Designing a minibinder against a Klenkia STAS domain-containing protein

The target was a STAS domain-containing protein from Klenkia.

Target sequence: MDDDDLPDLDAITSGSITVDGSTLVLAGDVDFALVNAWERSAQAVGDVERIDAERVTFMGSAGITLVIKIARAAEPRTVELVHPSRPALRPLQAMGVDKLLRVTP

Starting binder: GPPPAEFFEALARGEVSEEELYRFKAEAMLAHIREYLPREEVDRLVQAARAAGGDPEALQRVMEEIDRAYKEALRRKRAQ

A model of the two together, with the target as the first chain:
């Protein structure tokens, strides 16, 4: 209900991408602006082992591309997608990207 | 749209061009959101993706438009 009823995601909700150890935490509106800013910041990350998408409210095509890049960079290790919200999981499943990951509800 | 295992295996081997990846993303996303949008809007977005061809800036604009339509469709569905 709460995430489903946000009426203006672009105007009042911002997203975030943060590193917590080997976990990449995605939250809120994962759109082109957020992903581009994160990539421009050149933040150093260790080997990502997990993507936490519990608090994602929107996963756009830029976010999906980022997930694909992370999954590929980790090969042959399989990155875990932990607690993905419905807005995160549905588009990943539609594109088959969930098959590159180990999904933990 | 084209699934899954063979496409991602080719992608991992570096055998997928950026145009092929873009086309896959646009088609998969449109197929996913088709049930939320009028057919005319889906058809228009498909034609926009085709018209973009290999032009990177045009491809970017089409993907941004698809994302906007998807976000609005998701918001509308959840408000009902």
């Amino acid at each position: 209900m709460d995430d489903d009823d946000l009426p203006d995601l672009d105007a009042i909700t911002s997203g975030s991408i943060t590193v917590d150890g080997s976990t990449l935490v995605l939250a809120g509106d994962v759109d082109f602006a957020l992903v581009n800013a994160w990539e421009r910041s050149a933040q150093a990350v260790g080997d990502v082992e997990r993507i936490d998408a519990e608090r994602v409210t929107f996963m756009g095509s830029a976010g999906i591309t980022l997930v694909i890049k992370i999954a590929r960079a980790a090969e042959p290790r399989t990155v875990e997608l932990v607690h993905p919200s419905r807005p995160a999981l549905r588009p990943l499943q539609a594109m088959g990207v969930d098959k590159l990951l180990r999904v933990t509800p | 749209g084209p699934p899954p295992a063979e496409f991602f295996e080719a992608l991992a081997r570096g055998e997928v061009s950026e145009e092929e990846l873009y086309r896959f993303k646009a088609e998969a996303m449109l197929a996913h959101i088709r049930e939320y949008l009028p057919r005319e809007e889906v058809d228009r977005l498909v034609q926009a993706a085709r018209a973009a061809g290999g032009d990177p800036e045009a491809l970017q604009r089409v993907m941004e438009e698809i994302d906007r339509a998807y976000k609005e469709a998701l918001r509308r569905k959840r408000a009902q």

The structures and binding effects below are all model predictions, and experiments might show something different.

Round 1 tried Arg75Ala in the binder's fourth helix, where the arginine had no consistent contact with the target. Predicted affinity was essentially unchanged, so the starting design remained the baseline, the best design so far. Alanine found no partner either, suggesting that this side chain contributed little.

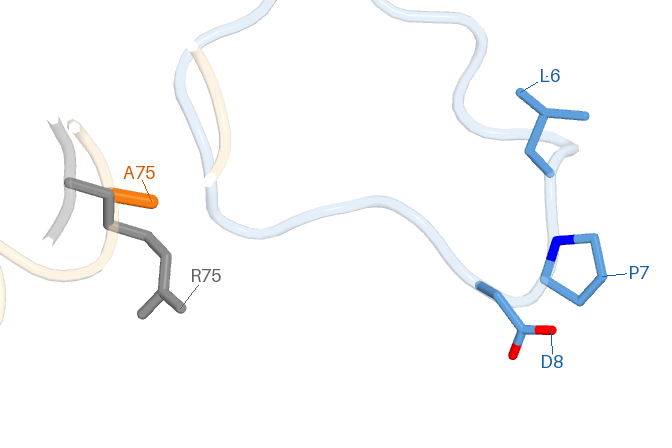
Arg75Ala near target Leu6, Pro7 and Asp8, with the old side chain in gray, the new one in orange and target residues in blue. The close-ups each come from a single predicted structure, whose polar contacts are dashed; the description keeps to bonds found in a majority of the models.

Round 2 combined Met63Leu and Lys71Arg on helix 4. Met63 had grazed target Phe32 and Ser61, while Lys71 had formed a salt bridge with target Asp29 and rested against Phe58. The modelled interaction got stronger, and this became the baseline. Leu63 only brushed target Ser61, whereas Arg71 kept the lysine's partners and added a salt bridge to target Asp31. Arginine's broad guanidinium group can span neighboring carboxylates, a plausible source of the gain, although neither replacement was tested alone.

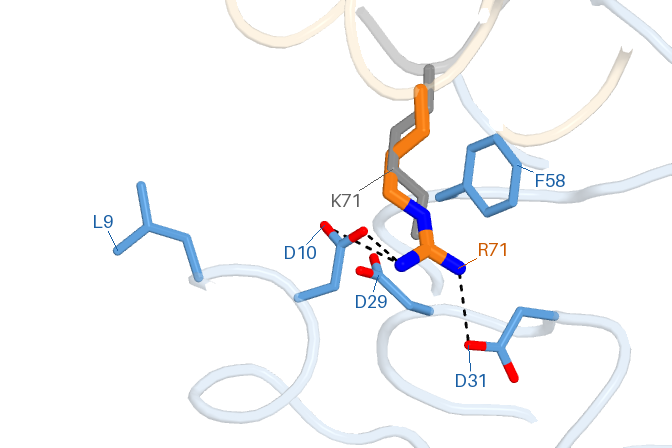
Lys71Arg with target Leu9, Asp10, Asp29, Asp31 and Phe58.

In round 3, Arg71Val replaced the binder arginine that engaged target Asp29, Asp31 and Phe58. Predicted affinity decreased sharply, and arginine stayed. The binder could not be placed reliably, so there were no new contacts to interpret. A short, uncharged valine presumably had nothing to offer the acidic loop.

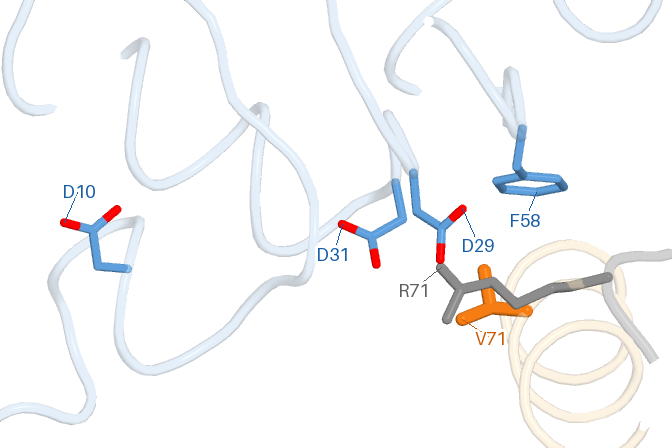
Arg71Val with target Asp10, Asp29, Asp31 and Phe58.

Round 4 moved to binder helix 2 with Tyr36Val, at a tyrosine that lightly touched target Arg90. The variant scored below the baseline and was dropped. Valine made no lasting contact. So faint an interaction hardly explains the loss, though valine's low helix propensity may have contributed.

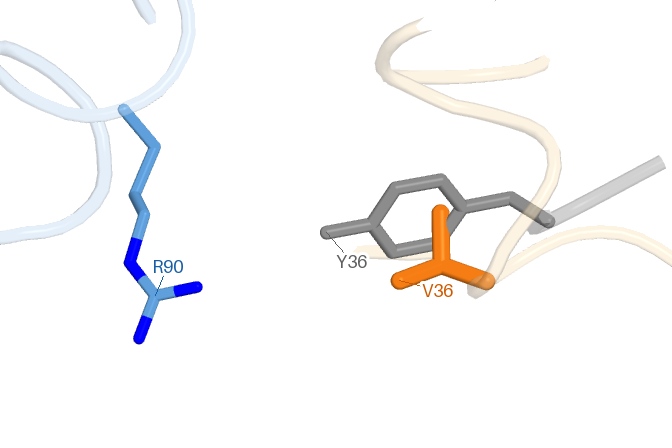
Tyr36Val beside target Arg90.

Round 5 tested Glu19Ala, also on helix 2, where the glutamate had no regular target partner. The replacement was predicted to be tolerated, without benefit, and the baseline stood. Ala19 likewise stayed out of the interface. Binder Arg71 stopped packing against target Asp31, apparently at little cost.

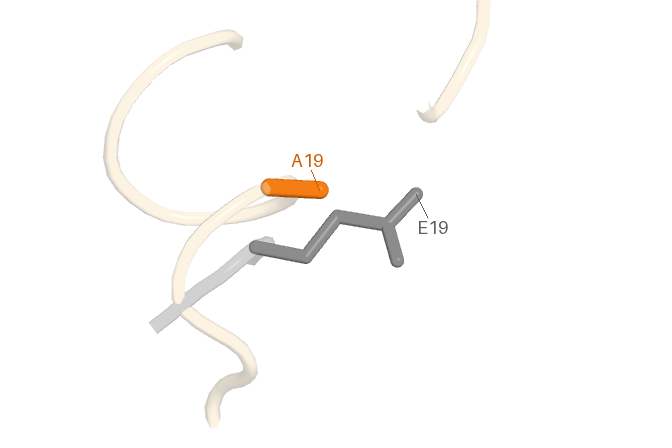
Glu19Ala, with no target residue close enough to draw.

Round 6 paired Leu63Lys with Glu64Tyr on helix 4. Leu63 had brushed target Ser61, and Glu64 had lain against target Phe32. Together they were predicted to weaken binding greatly, and neither was kept. No dependable bound arrangement emerged. A new charge or a bulky ring might have fitted poorly here, but their effects could not be separated.

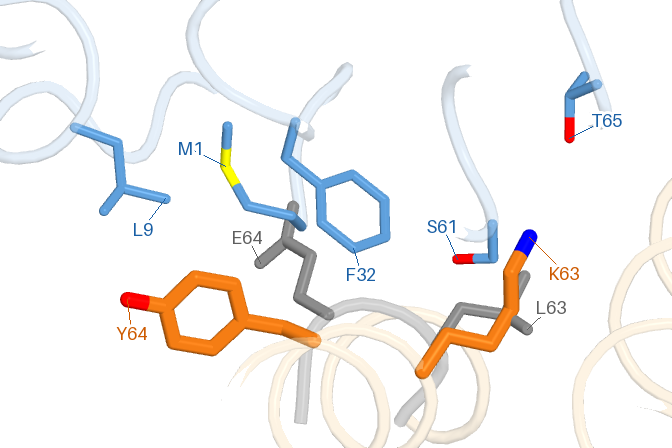
Leu63Lys and Glu64Tyr with target Met1, Leu9, Phe32, Ser61 and Thr65.

In round 7, Ala28Gly removed a helix 2 methyl group from a residue that sat against target Met95. Predicted affinity increased, and glycine was carried forward. Gly28 made only slight contact with that methionine, so the contacts did not explain the gain. Glycine usually destabilizes helices, but the extra room may have let the surfaces settle together better.

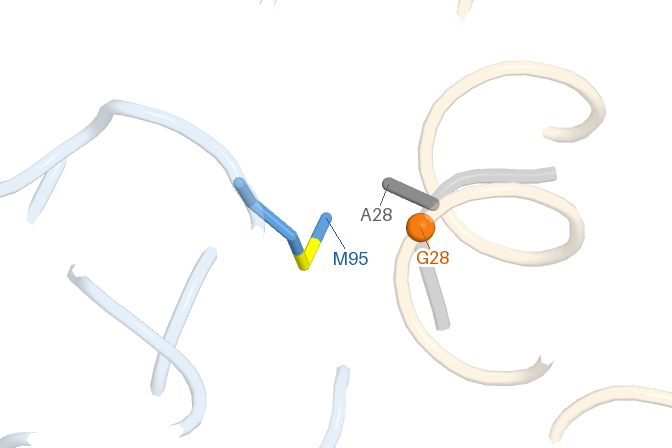
Ala28Gly beside target Met95.

Round 8 made the adjacent replacement Met29Trp, where the binder's methionine also rested on target Met95. This scored far below the baseline and was discarded. Trp29 reached target Gly60, Ser61, Ile64, Pro91 and Met95. Touching more residues need not mean fitting better, and the rigid indole probably suited this space less well than a flexible chain.

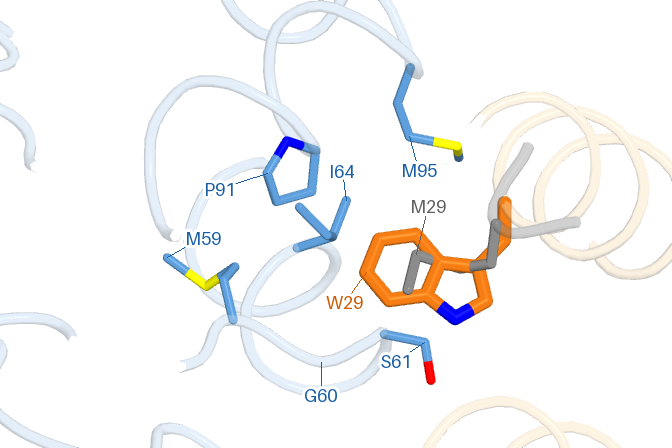
Met29Trp with target Met59, Gly60, Ser61, Ile64, Pro91 and Met95.

Round 9 introduced Lys25Tyr and Met29Phe on helix 2. Both original residues had contacted target Met95, and Lys25 had hydrogen bonded to target Thr65. The modelled interaction got much weaker, leaving the baseline in place. Tyr25 had no stable partner, while Phe29 met target Gly60, Ser61, Ile64 and Met95. Among other rearrangements, binder Arg71 lost its salt bridge to target Asp31. The rings may have disturbed how the whole binder sat.

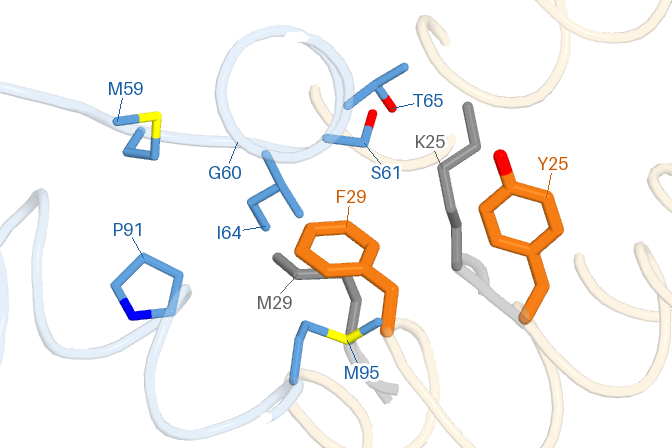
Met29Phe and Lys25Tyr with target Met59, Gly60, Ser61, Ile64, Thr65, Pro91 and Met95.

Round 10 combined Lys25Met with His32Phe on the same helix. Lys25 had engaged target Thr65 and Met95, and His32 had lain across target Arg90, Pro91 and Ala94. The pair was predicted to be advantageous and entered the baseline. Met25 gave up the hydrogen bond and nestled against target Ser61, Ile64 and Met95, while binder Phe32 kept the histidine's partners. Binder Met29 also reached target Ile64. Better nonpolar packing may have outweighed the salt bridges lost from binder Glu35 to target Arg90 and from binder Arg71 to target Asp31, but neither replacement could be credited alone.

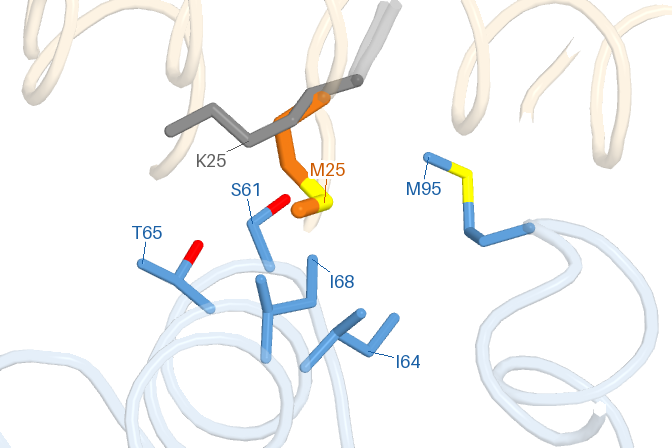
Lys25Met with target Ser61, Ile64, Thr65, Ile68 and Met95.

Round 11 tried Leu63Trp and Glu64Asp on helix 4. By then both old residues contacted target Phe32, and Leu63 also met target Ser61. Predicted affinity decreased steeply, so both were set aside. Trp63 kept the leucine's partners and extended to target Thr65, while Asp64 scarcely reached target Phe32. Crowding by the indole, poorer packing by the shorter acid, or both could have been responsible.

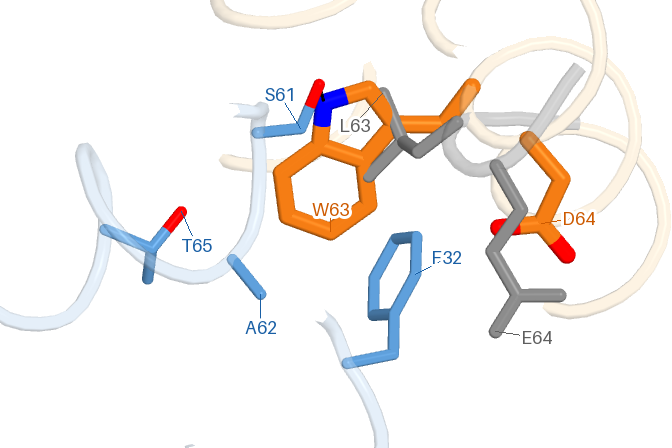
Leu63Trp and Glu64Asp with target Phe32, Ser61, Ala62 and Thr65.

Round 12 brought Met25Phe and Leu63Met. Met25 had covered target Ser61, Ile64 and Met95, and Leu63 had touched target Phe32 and Ser61. The combination was predicted to be very damaging and was not retained. Phe25 added target Thr65 and Ile68, while Met63 lost target Phe32. The ring may have been too bulky at position 25, although the change at 63 confounded that reading.

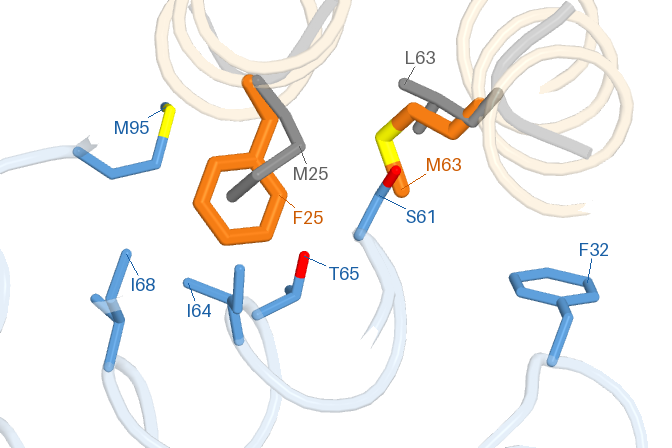
Met25Phe and Leu63Met with target Phe32, Ser61, Ile64, Thr65, Ile68 and Met95.

In round 13, Met25Tyr alone replaced the binder methionine lying against target Ser61, Ile64 and Met95. It scored far below the baseline, and methionine stayed. The binder shifted, with Tyr25 gaining target Thr65 and Ile68 but leaving Ser61, and binder Met29 losing target Ile64. This was more direct evidence that a ring here displaced the surrounding packing.

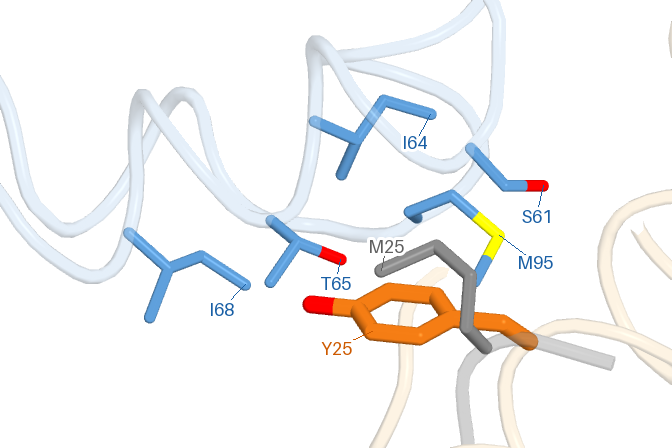
Met25Tyr with target Ser61, Ile64, Thr65, Ile68 and Met95.

Round 14 joined Met29Ile on helix 2 with Tyr70Leu on helix 4. Met29 had contacted target Ile64 and Met95, and Tyr70 had leaned on target Phe58. The modelled interaction became far weaker, and the pair was dropped. Ile29 touched only target Ser61, while Leu70 still met target Phe58. Branched isoleucine probably lacked methionine's reach, and losing the aromatic pairing at 70 may also have mattered.

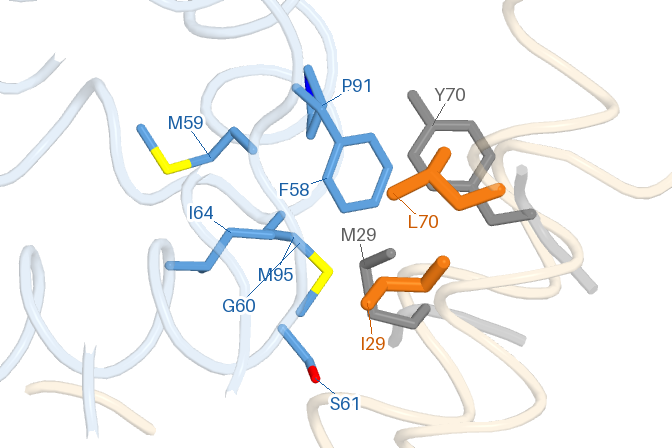
Met29Ile and Tyr70Leu with target Phe58, Met59, Gly60, Ser61, Ile64, Pro91 and Met95.

Round 15 tested Tyr22Met and Phe24Arg on helix 2, where Tyr22 had skimmed target Thr65 and Phe24 had pressed against target Met95. Predicted affinity stayed about level, and the baseline was kept. Met22 had no persistent contact, and Arg24 only grazed target Met95. Binder Met29 lost its packing, but binder Glu35 and Arg71 regained salt bridges to target Arg90 and Asp31, respectively, so gains and losses may have cancelled.

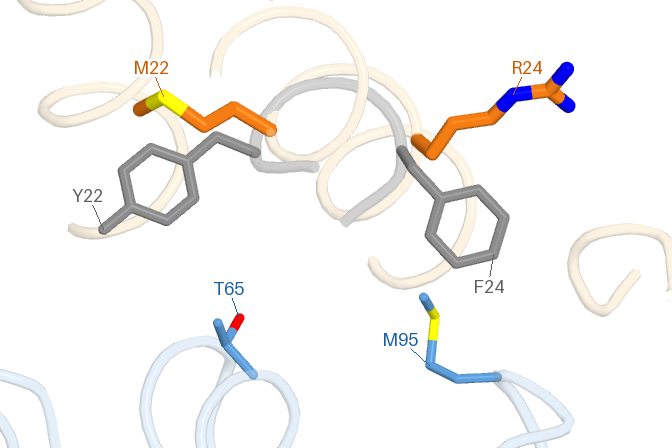
Phe24Arg and Tyr22Met with target Thr65 and Met95.

Round 16 made the binder replacements Phe32Ser and Arg71Glu. The ring had covered target Arg90, Pro91 and Ala94, and the arginine had paired with target Asp29 and touched Phe58. These were predicted to weaken binding severely, and neither was adopted. Ser32 made a backbone hydrogen bond to target Arg90 and packed only against Pro91. Glu71 still touched target Phe58 but put negative charge beside Asp29 and Asp31. Repulsion was a likely cause, possibly compounded by the missing ring.

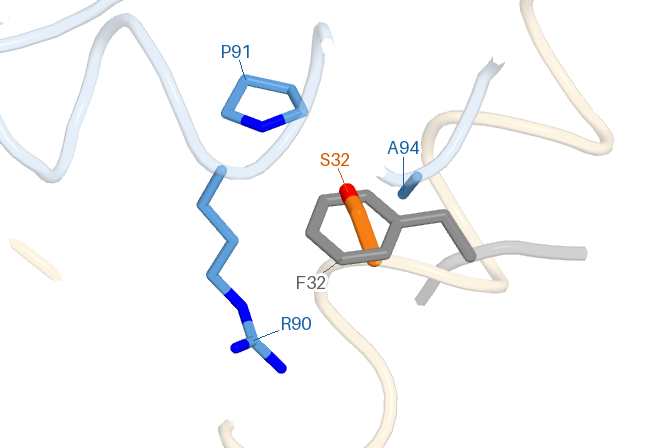
Binder Phe32Ser with target Arg90, Pro91 and Ala94.

In round 17, Leu21Phe changed a helix 2 leucine in glancing contact with target Thr65, Ile68 and Lys69. It was predicted to strengthen binding and joined the baseline. Phe21 settled onto target Thr65 and Ile68, and among other shifts, binder Pro4 met target Met95 and Gly96. The ring seemed to fill space that leucine had left open.

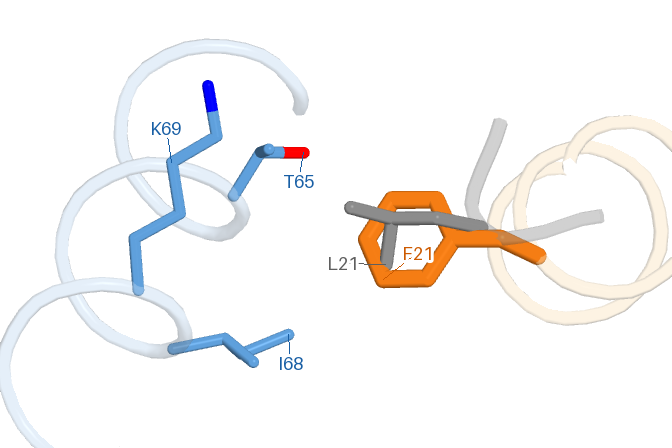
Leu21Phe with target Thr65, Ile68 and Lys69.

Round 18 combined Leu30Ile on helix 2 with Glu65Ala on helix 4, neither site being in regular contact with the target. The variant scored about the same as the baseline and was not carried forward. Both new residues also stayed clear of the interface, which probably explained the indifference. Binder Met29 and Leu63 gained some packing, while Arg71 lost a salt bridge to target Asp31.

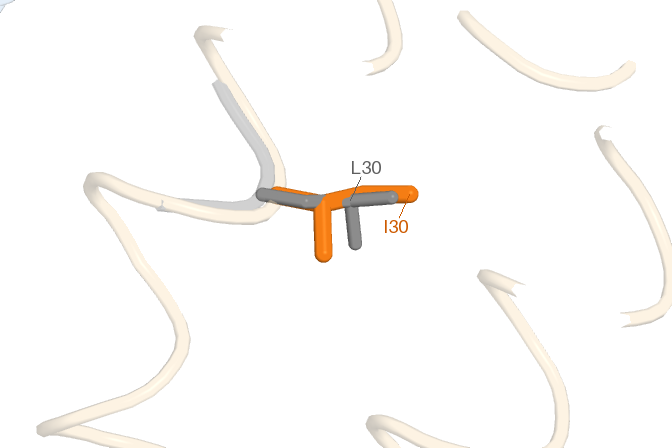
Leu30Ile, with no target residue near enough to show.

The best design overall came from round 17. It carried Leu21Phe, Lys25Met, Ala28Gly, His32Phe, Met63Leu and Lys71Arg, and scored far above the start, with a confidently predicted interface.

Final binder: GPPPAEFFEALARGEVSEEEFYRFMAEGMLAFIREYLPREEVDRLVQAARAAGGDPEALQRVLEEIDRAYREALRRKRAQ

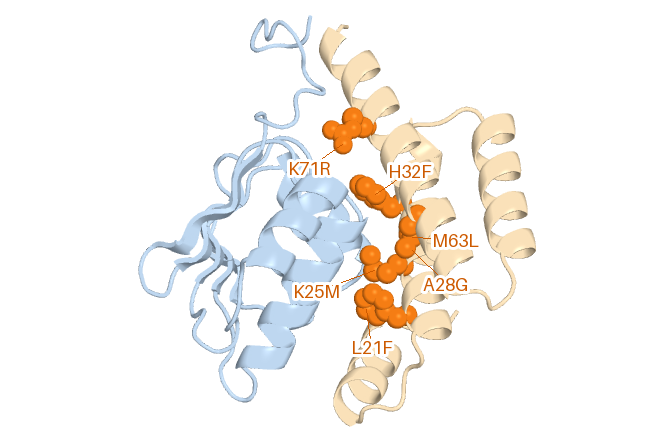
The final complex, with the target in pale blue, the binder in pale orange and side chains that differ from the start as orange spheres.

The predictions favored a closely fitted nonpolar face on binder helix 2. Flexible methionines at 25 and 29 covered target Ile64 and Met95, with glycine preferred over alanine at binder position 28. Phenylalanine suited position 21, against target Thr65 and Ile68, and was part of a favorable pair at 32, against target Arg90, Pro91 and Ala94. On helix 1, binder Phe8 met target Ile68, Gly96, Val97 and Leu100, and binder Leu11 made a backbone hydrogen bond to target Arg72, though neither was varied.

On helix 4, the predictions favored a long, positive side chain at 71 facing target Asp29 and Asp31, although the bridge to Asp31 came and went. Binder Tyr70 and Leu74 lay on target Phe58, binder Glu64 on target Phe32, and binder Asp67 hydrogen bonded to target Ser61. The clearest things to avoid were tyrosine at 25, tryptophan at 29 and valine at 71, with a smaller predicted penalty for valine at 36. Paired replacements also argued, less directly, against phenylalanine at 25 or 29, isoleucine at 29, bulk or charge at 63, and an acid at 71.